Biochemist: The target is protein GrpE from an uncultured bacterium: MTTKDENQIENKNEDTNDFESLENEINELKNKEQEEIEWDFTKAVSELNLLKDSLARAQADYQNLLRRVERDKLDMWIYITSNVVLKILPFVDNLERLISVTPEDLQCGSLFEWIKSTYSGIIKTLESMWIKSYDSIWQEVDANLHEVMSQLPWKQWVIIQEFEKWYKLQDKIIRHAKVIVGNWEE

The starting nanobody, numbered sequentially along its chain, is: QVQLQQSGGGLVQAGGSLRLSCAASGRTLYRYRTGWFRQAPGKEREFVGGINWISDTTTYADSVRGRFTISRDDAKATVYLQMNSLKPEDTAVYYCATEIMYLRGGIYGPETIWGQGTQVTVSS

Predicted structure:
Amino acid sequence: MTTKDENQIENKNEDTNDFESLENEINELKNKEQEEIEWDFTKAVSELNLLKDSLARAQADYQNLLRRVERDKLDMWIYITSNVVLKILPFVDNLERLISVTPEDLQCGSLFEWIKSTYSGIIKTLESMWIKSYDSIWQEVDANLHEVMSQLPWKQWVIIQEFEKWYKLQDKIIRHAKVIVGNWEE
Amino acid sequence: QVQLQQSGGGLVQAGGSLRLSCAASGRTLYRYRTGWFRQAPGKEREFVGGINWISDTTTYADSVRGRFTISRDDAKATVYLQMNSLKPEDTAVYYCATEIMYLRGGIYGPETIWGQGTQVTVSS
């Protein structure tokens, strides 16, 4: 690539023609200089547009990252909360069982009412943490909620005993229920 | 020994309401869960809804959700089924059942005690 186009000068040996030749050379140099300025401006505008596009992409990537961080925070909270609650649920089960087997003579006292109130408080605290459970007894088995341990004579697929209740954090199953279902023999 | 006495059935027009009662005699009603069932002529008995006496939570079959409500009165050892917006297809004999925890061989196990049934008829 030649580095200096303005260095081309016509023949200087003829005085009359030399004047016209210089005028033509000056005009060519002016045209080349103007073309370089227009090229530099076009290049600068192109680079400006490329930087604008890069900035827009970086801004979009940043917004996408922020959305991922929020989702990951929720997923982590669900994971940690589910694991902690899963370890506590056997004690909640035992408290419910204790209440269910309390002799009637003991059910009239303030101690029994405080135990029931404590259990109810635990359940309400779990509900405030978006953790829910319902009894499965006498309902049809649902593979998403229930783990069938064995079968007894009764209407098929109907839950006749429940040893552990299912628990859910929002829409995620923390623990499946452990149940006994009826088989088809009445 | 526990017995369940049902009351409150009868004939009602479609869109009407009834309240069924299931009263326990004896000392065991507080122990676990009470359920309502129904059996229409020629059909199998089906679960309608239930209440857990310990957690005070209720569960309903899809066919009655939003129309039927289960409540209790601890002083009377009674569970109620409030049936609203009744339809002819709700016509059935309604049963209550209560889980009783009995000690068998050193292990507590559930046993179900049934009420005698009450007729509910919904006319068009």
């Amino acid at each position: 690539m030649t580095t200096k186009d303005e260095n081309q000068i016509e023949n200087k040996n003829e005085d009359t023609n030399d004047f016209e030749s210089l005028e033509n050379e000056i005009n060519e140099l002016k045209n080349k200089e103007q073309e370089e300025i227009e090229w530099d401006f076009t290049k600068a505008v192109s680079e400006l547009n490329l930087l604008k596009d890069s900035l827009a992409r970086a801004q979009a990537d940043y917004q996408n990252l922020l959305r991922r961080v929020e989702r990951d925070k929720l997923d982590m909270w669900i994971y940690i909360t589910s694991n902690v609650v899963l370890k506590i649920l056997p004690f909640v089960d035992n408290l419910e069982r204790l209440i269910s087997v309390t002799p009637e003579d003991l059910q009239c006292g303030s101690l029994f009412e405080w135990i029931k109130s404590t259990y109810s408080g635990i359940i309400k605290t779990l509900e405030s943490m978006w953790i829910k459970s319902y009894d499965s007894i006498w309902q049809e088995v649902d593979a998403n909620l229930h783990e069938v341990m064995s079968q007894l004579p009764w209407k098929q697929w109907v839950i006749i005993q429940e040893f552990e209740k299912w628990y859910k954090l929002q829409d995620k199953i923390i623990r499946h229920a452990k149940v006994i279902v009826g088989n088809w023999e009445e | 020994q526990v017995q369940l006495q049902q009351s409150g059935g009868g004939l009602v027009q479609a869109g009407g309401s009834l309240r069924l009662s299931c009263a326990a005699s004896g000392r065991t009603l507080y122990r676990y869960r009470t359920g309502w069932f129904r059996q229409a002529p020629g059909k199998e008995r089906e679960f309608v809804g239930g209440i857990n006496w310990i957690s005070d939570t209720t569960t309903y079959a899809d066919s009655v959700r939003g129309r039927f409500t289960i409540s209790r009165d601890d002083a009377k050892a009674t569970v109620y089924l409030q049936m609203n917006s009744l339809k002819p297809e709700d016509t059935a004999v309604y049963y209550c059942a209560t889980e009783i925890m009995y000690l068998r061989g050193g292990i507590y196990g559930p046993e179900t005690i049934w009420g005698q049934g009450t007729q509910v008829t919904v006319s068009s």

Structural biologist: All structures and changes in binding here are computed, and none is confirmed by measurement.

Biochemist: What do G26N and R33H do in CDR1?

Structural biologist: Gly26 has no steady partner, while Arg33 lies against the target's Asp135, Ile137 and Trp138 and forms salt bridges with Asp135 and Glu162. The pair is computed to be unfavorable. The variant cannot be placed reliably. Losing arginine's charge is a plausible cause, but the edits are not separated.

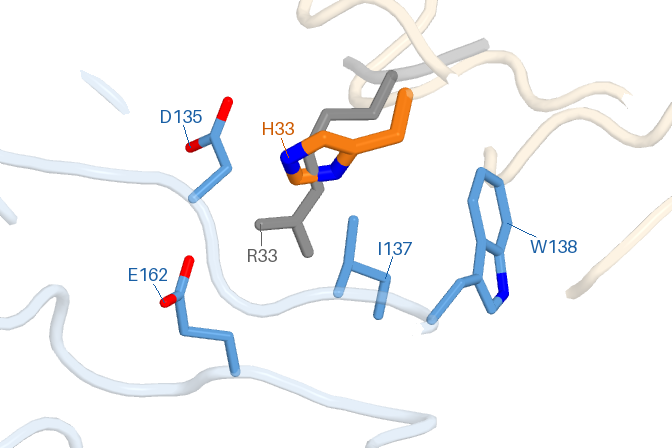
R33H near target Asp135, Ile137, Trp138 and Glu162, with the old side chain gray, the new one orange and target residues blue. Here and below, any dashes link polar atoms that lie close in one sampled model; a bond that most other predictions lack is treated as absent in the text.

Biochemist: And M101H in CDR3?

Structural biologist: Met101 rests on the target's Val101. The variant is a far better predicted binder and becomes the incumbent. His101 sits against target Ser100 and hydrogen-bonds to it, which may anchor the loop. Framework Phe37 and Arg45 also gain contact with target Trp184, although Glu44 loses its salt bridge to target Lys155.

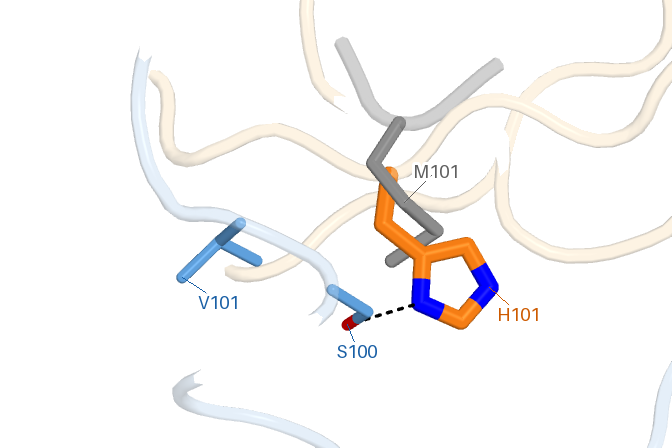
M101H beside target Ser100 and Val101.

Biochemist: What about R33Y?

Structural biologist: This replaces the arginine that bridges to the target's Asp135 and Glu162, and it is expected to hurt. Tyrosine still covers Asp135, Ile137 and Trp138 but forms neither salt bridge, suggesting that bulk cannot substitute for positive charge beside these acids.

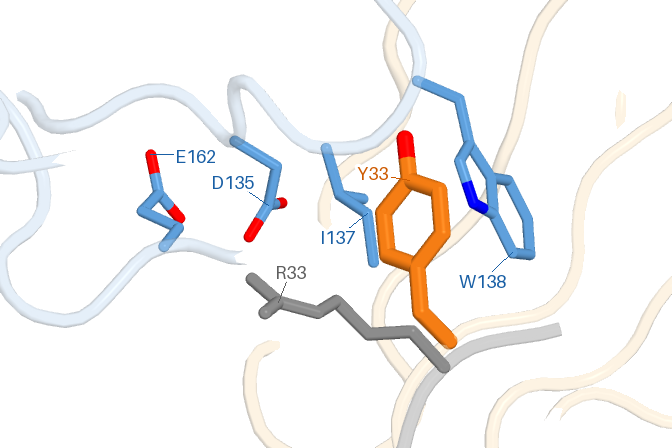
R33Y with target Asp135, Ile137, Trp138 and Glu162.

Biochemist: The next round combines T28Y and T57R.

Structural biologist: Thr28 in CDR1 grazes the target's Glu104, and Thr57 in CDR2 makes no lasting contact. The predicted effect is positive, so both edits join the incumbent. Tyr28 only brushes the target, whereas Arg57 forms a salt bridge with target Glu127 and a hydrogen bond to Ser133's backbone. Arginine's reach and charge look useful, though neither edit is tried alone.

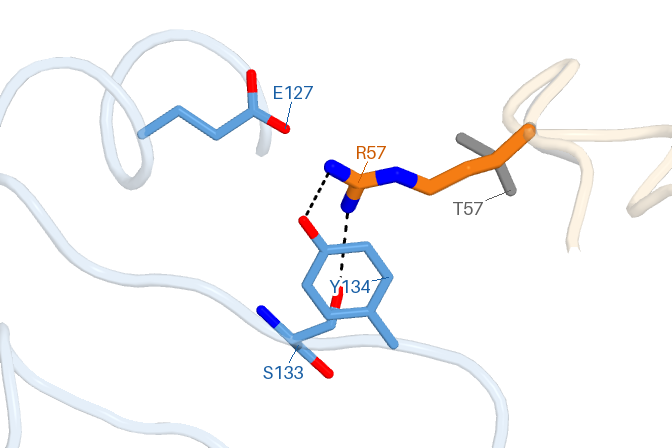
T57R with target Glu127, Ser133 and Tyr134.

Biochemist: How does R33T fare?

Structural biologist: Arg33 retains its acidic partners, though it now also sits near the target's positively charged Lys165. The edit ranks far worse, and no dependable binding mode emerges. Threonine probably gives up both the charge and the broad surface, of which tyrosine keeps the latter.

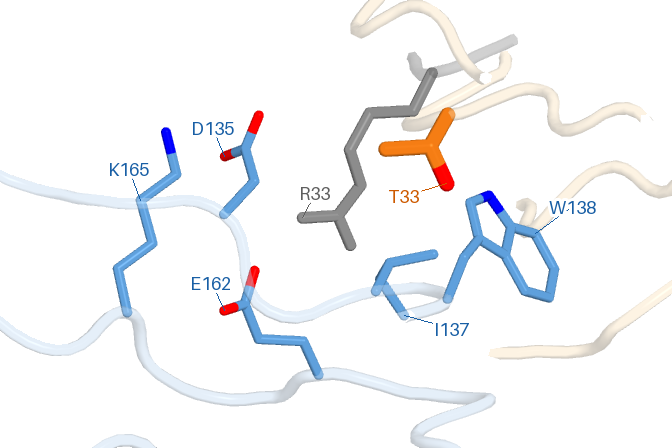
R33T among target Asp135, Ile137, Trp138, Glu162 and Lys165.

Biochemist: And N52Y in CDR2?

Structural biologist: Asn52 nestles against the target's Asp135 and hydrogen-bonds to it. Tyrosine is computed to be strongly unfavorable. The complex becomes uncertain, perhaps because a large ring cannot fit where a compact amide does.

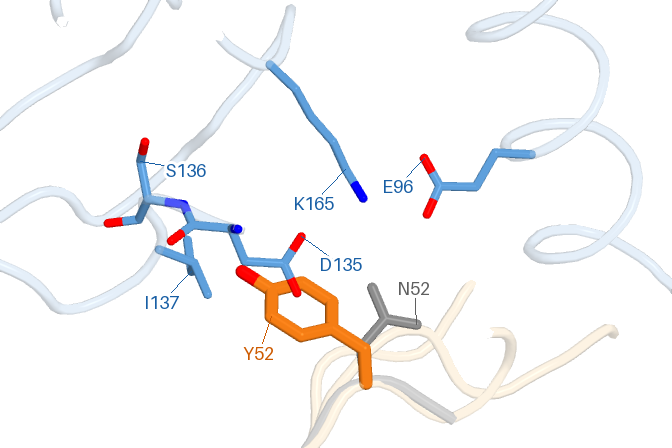
N52Y laid onto the earlier design's pose, near target Glu96, Asp135 and Lys165.

Biochemist: What happens with H101M?

Structural biologist: His101 holds the hydrogen bond to target Ser100. Restoring methionine gives a much poorer predicted binder. It still touches Ser100 but lacks that bond, and framework contacts with target Trp184 are lost. This supports a polar ring as the better match for the serine.

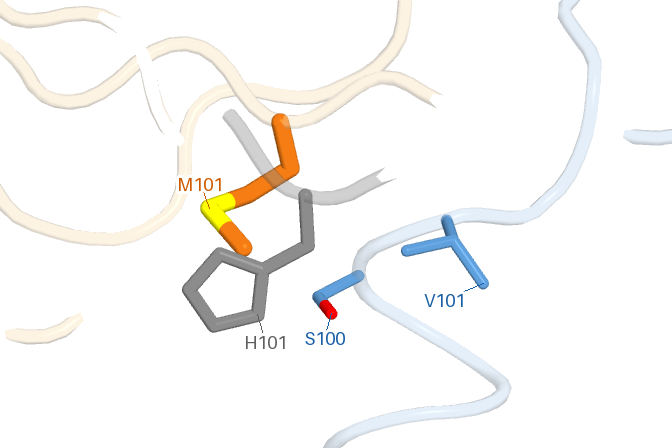
H101M beside target Ser100 and Val101.

Biochemist: What about Y32R in CDR1?

Structural biologist: Tyr32 lies across the target's Glu96 and Ser100, hydrogen-bonding to Glu96. The predicted effect is strongly negative, with no trustworthy placement on the target. A nearby acid does not guarantee that arginine suits a site; the ring's shape may matter, or target Lys165 may repel the added charge.

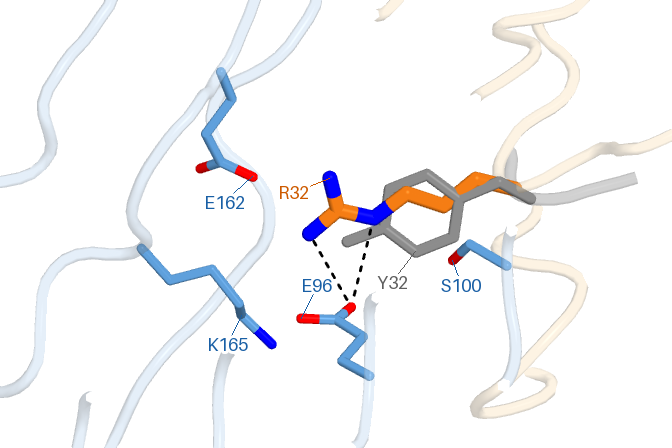
Y32R with target Glu96, Ser100, Glu162 and Lys165.

Biochemist: And Y30S, in the same loop?

Structural biologist: Tyr30 contacts the target's Ile99, Ser100, Gln107 and Phe112, and its backbone hydrogen-bonds to that of Thr102. The variant ranks about the same, so the incumbent stays. Ser30 settles against target Val101, while the binder's Arg31 gains a salt bridge to Glu104, possibly offsetting the missing ring.

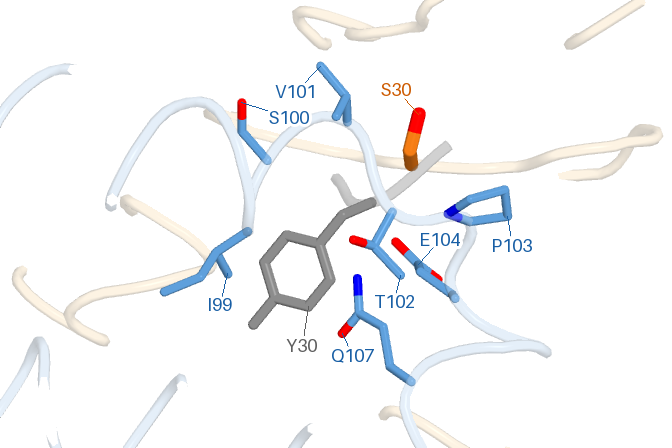
Y30S near target Ile99, Ser100, Val101, Thr102 and Gln107.

Biochemist: How do L29V and I54H go together?

Structural biologist: Leu29 in CDR1 skims the target around Ser100 to Pro103, and Ile54 in CDR2 fits against its Glu96, Ile99, Ser100 and Tyr119. The combination is expected to hurt greatly. The binder shifts, leaving Val29 without a steady partner and His54 just grazing target Asp135. Losing isoleucine's hydrophobic fit could explain it, but valine may contribute.

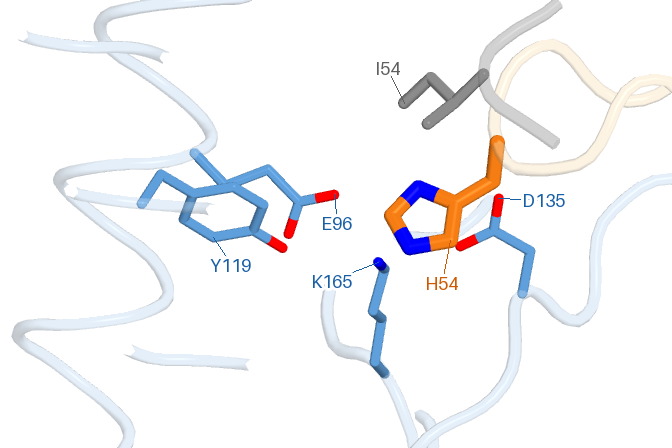
I54H with the old binder laid onto the new pose, near target Glu96, Tyr119, Asp135 and Lys165.

Biochemist: What does A97W do at the base of CDR3?

Structural biologist: Ala97 makes only faint contact with the target's Trp138. The edit ranks worse. The new tryptophan does lie against Trp138, but the binder's Arg33 loses its contact there and Phe37 leaves target Trp184. The bulk seems to displace existing interactions.

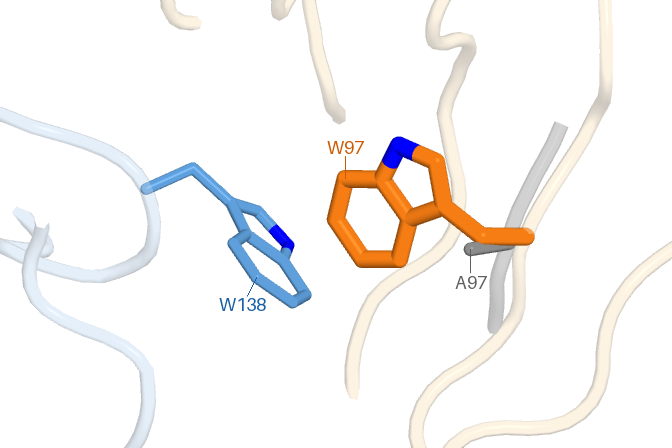
A97W beside target Trp138.

Biochemist: And R27S in CDR1?

Structural biologist: Arg27 just brushes the target's Glu104. The predicted effect is neutral, and the edit is not kept. Serine brushes the same residue, so this peripheral charge apparently contributes little.

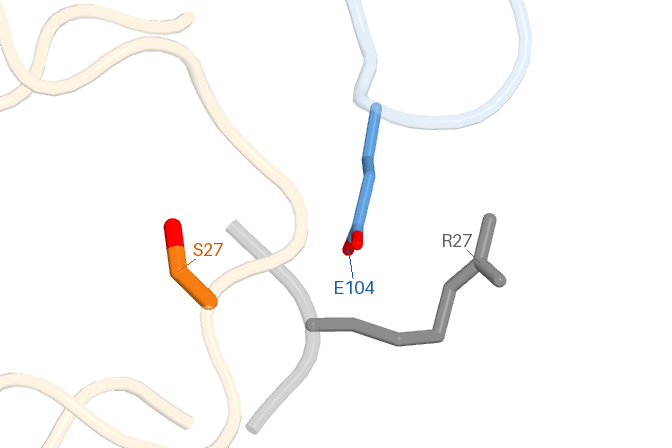
R27S near target Glu104.

Biochemist: What about G35L with N52I?

Structural biologist: Gly35 in CDR1 sits at the edge of target Trp138, and Asn52 hydrogen-bonds to target Asp135. Together the edits are computed to be highly unfavorable, and the binder's position is unresolved. Isoleucine's side chain cannot make that bond, and leucine may crowd Trp138; either could be responsible.

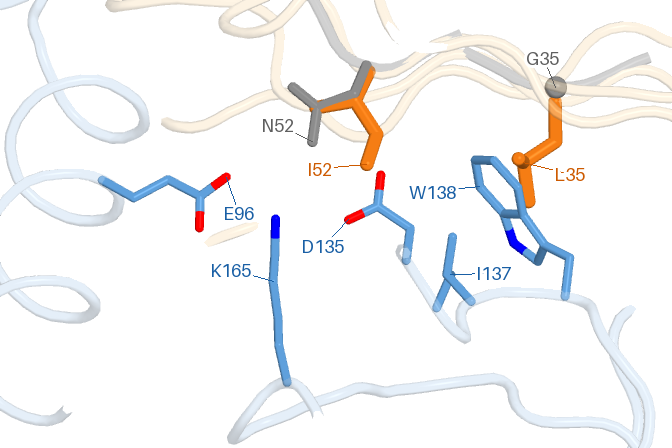
N52I and G35L laid onto the earlier design's pose, near target Glu96, Asp135 and Trp138.

Biochemist: And E99N with Y108G, both in CDR3?

Structural biologist: Glu99 leans on the target's Trp138, and Tyr108 on its Arg97 and Val101. This variant is a far poorer predicted binder. No convincing complex is found. Glycine removes a ring and may loosen the loop, but its effect cannot be separated from asparagine's.

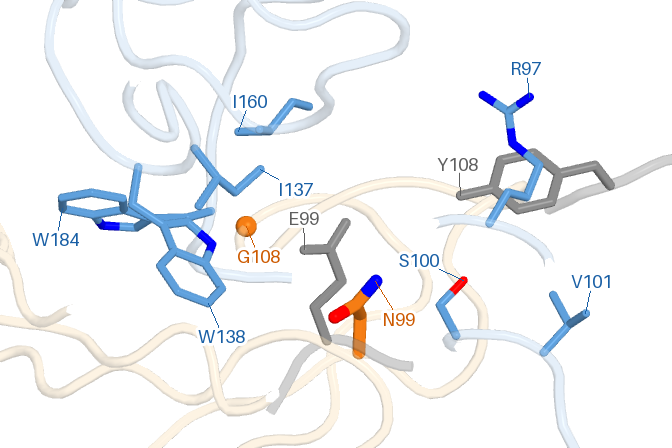
Y108G and E99N laid onto the earlier design's pose, near target Arg97, Val101 and Trp138.

Biochemist: How does L29S fare?

Structural biologist: Leu29 makes only glancing contacts with the target's Ser100 to Pro103 and Gln107. Serine is expected to help, and this variant becomes the incumbent. Ser29 hydrogen-bonds to the backbone of target Ser100 and tucks against Val101. A small polar residue probably approaches that backbone more easily.

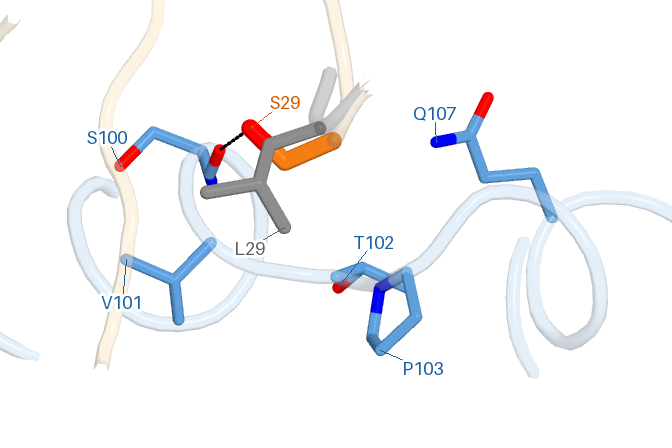
L29S with target Ser100, Val101, Thr102, Pro103 and Gln107.

Biochemist: And L103I in CDR3?

Structural biologist: Leu103 rests on the target's Val101. The ranking is essentially unchanged, so leucine stays. Ile103 has no steady partner, and the binder's His101 loses its hydrogen bond to Ser100. The contacts do not explain why this costs so little, and they caution against crediting that bond alone for histidine's advantage.

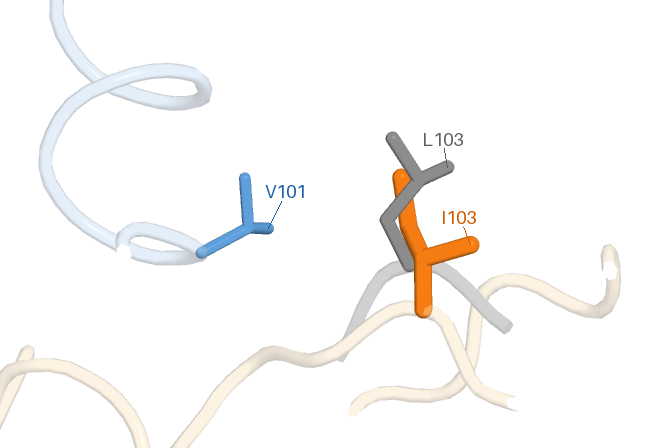
L103I beside target Val101.

Biochemist: Which design comes out best overall?

Structural biologist: The one carrying T28Y, L29S, T57R and M101H. It is a far better predicted binder than the start, with moderate confidence in its modelled interface. Its sequence is: QVQLQQSGGGLVQAGGSLRLSCAASGRYSYRYRTGWFRQAPGKEREFVGGINWISDRTTYADSVRGRFTISRDDAKATVYLQMNSLKPEDTAVYYCATEIHYLRGGIYGPETIWGQGTQVTVSS

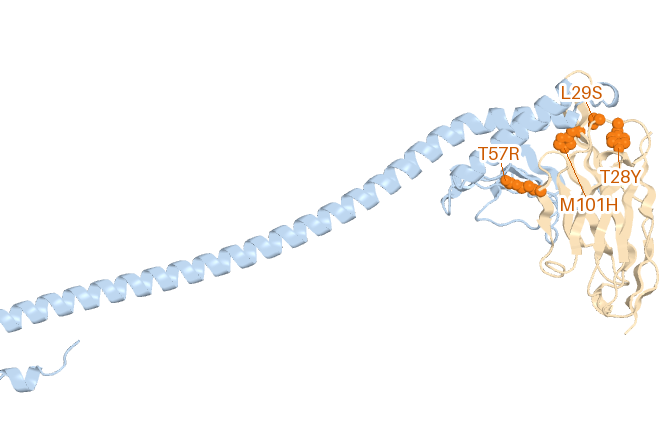
The whole final complex, with the target pale blue, the binder pale orange and side chains that differ from the start as orange spheres.

Biochemist: So what does this target want from a binder?

Structural biologist: The predictions favor arginine at binder position 33, facing the target's Asp135 and Glu162, and a compact hydrogen-bonding residue, asparagine, at 52 beside Asp135. Around target Ser100 and Val101 they favor histidine at 101 and serine at 29, with tyrosine at 32 spanning Glu96 and Ser100. Evidence from paired edits more tentatively supports Arg57 reaching target Glu127, hydrophobic Ile54 against Ile99 and Tyr119, and aromatic Tyr108 on Arg97 and Val101. The binder's Glu99 and framework Phe37 and Phe47 surround target Trp138, while Phe37, Arg45 and Trp114 meet Trp184, though the framework positions are never varied.

Binder positions 27, 30 and 103 tolerate the replacements tried. The predictions argue against removing the charge at 33, putting arginine at 32 or methionine at 101, and adding bulk at 52 or 97, and possibly at 35.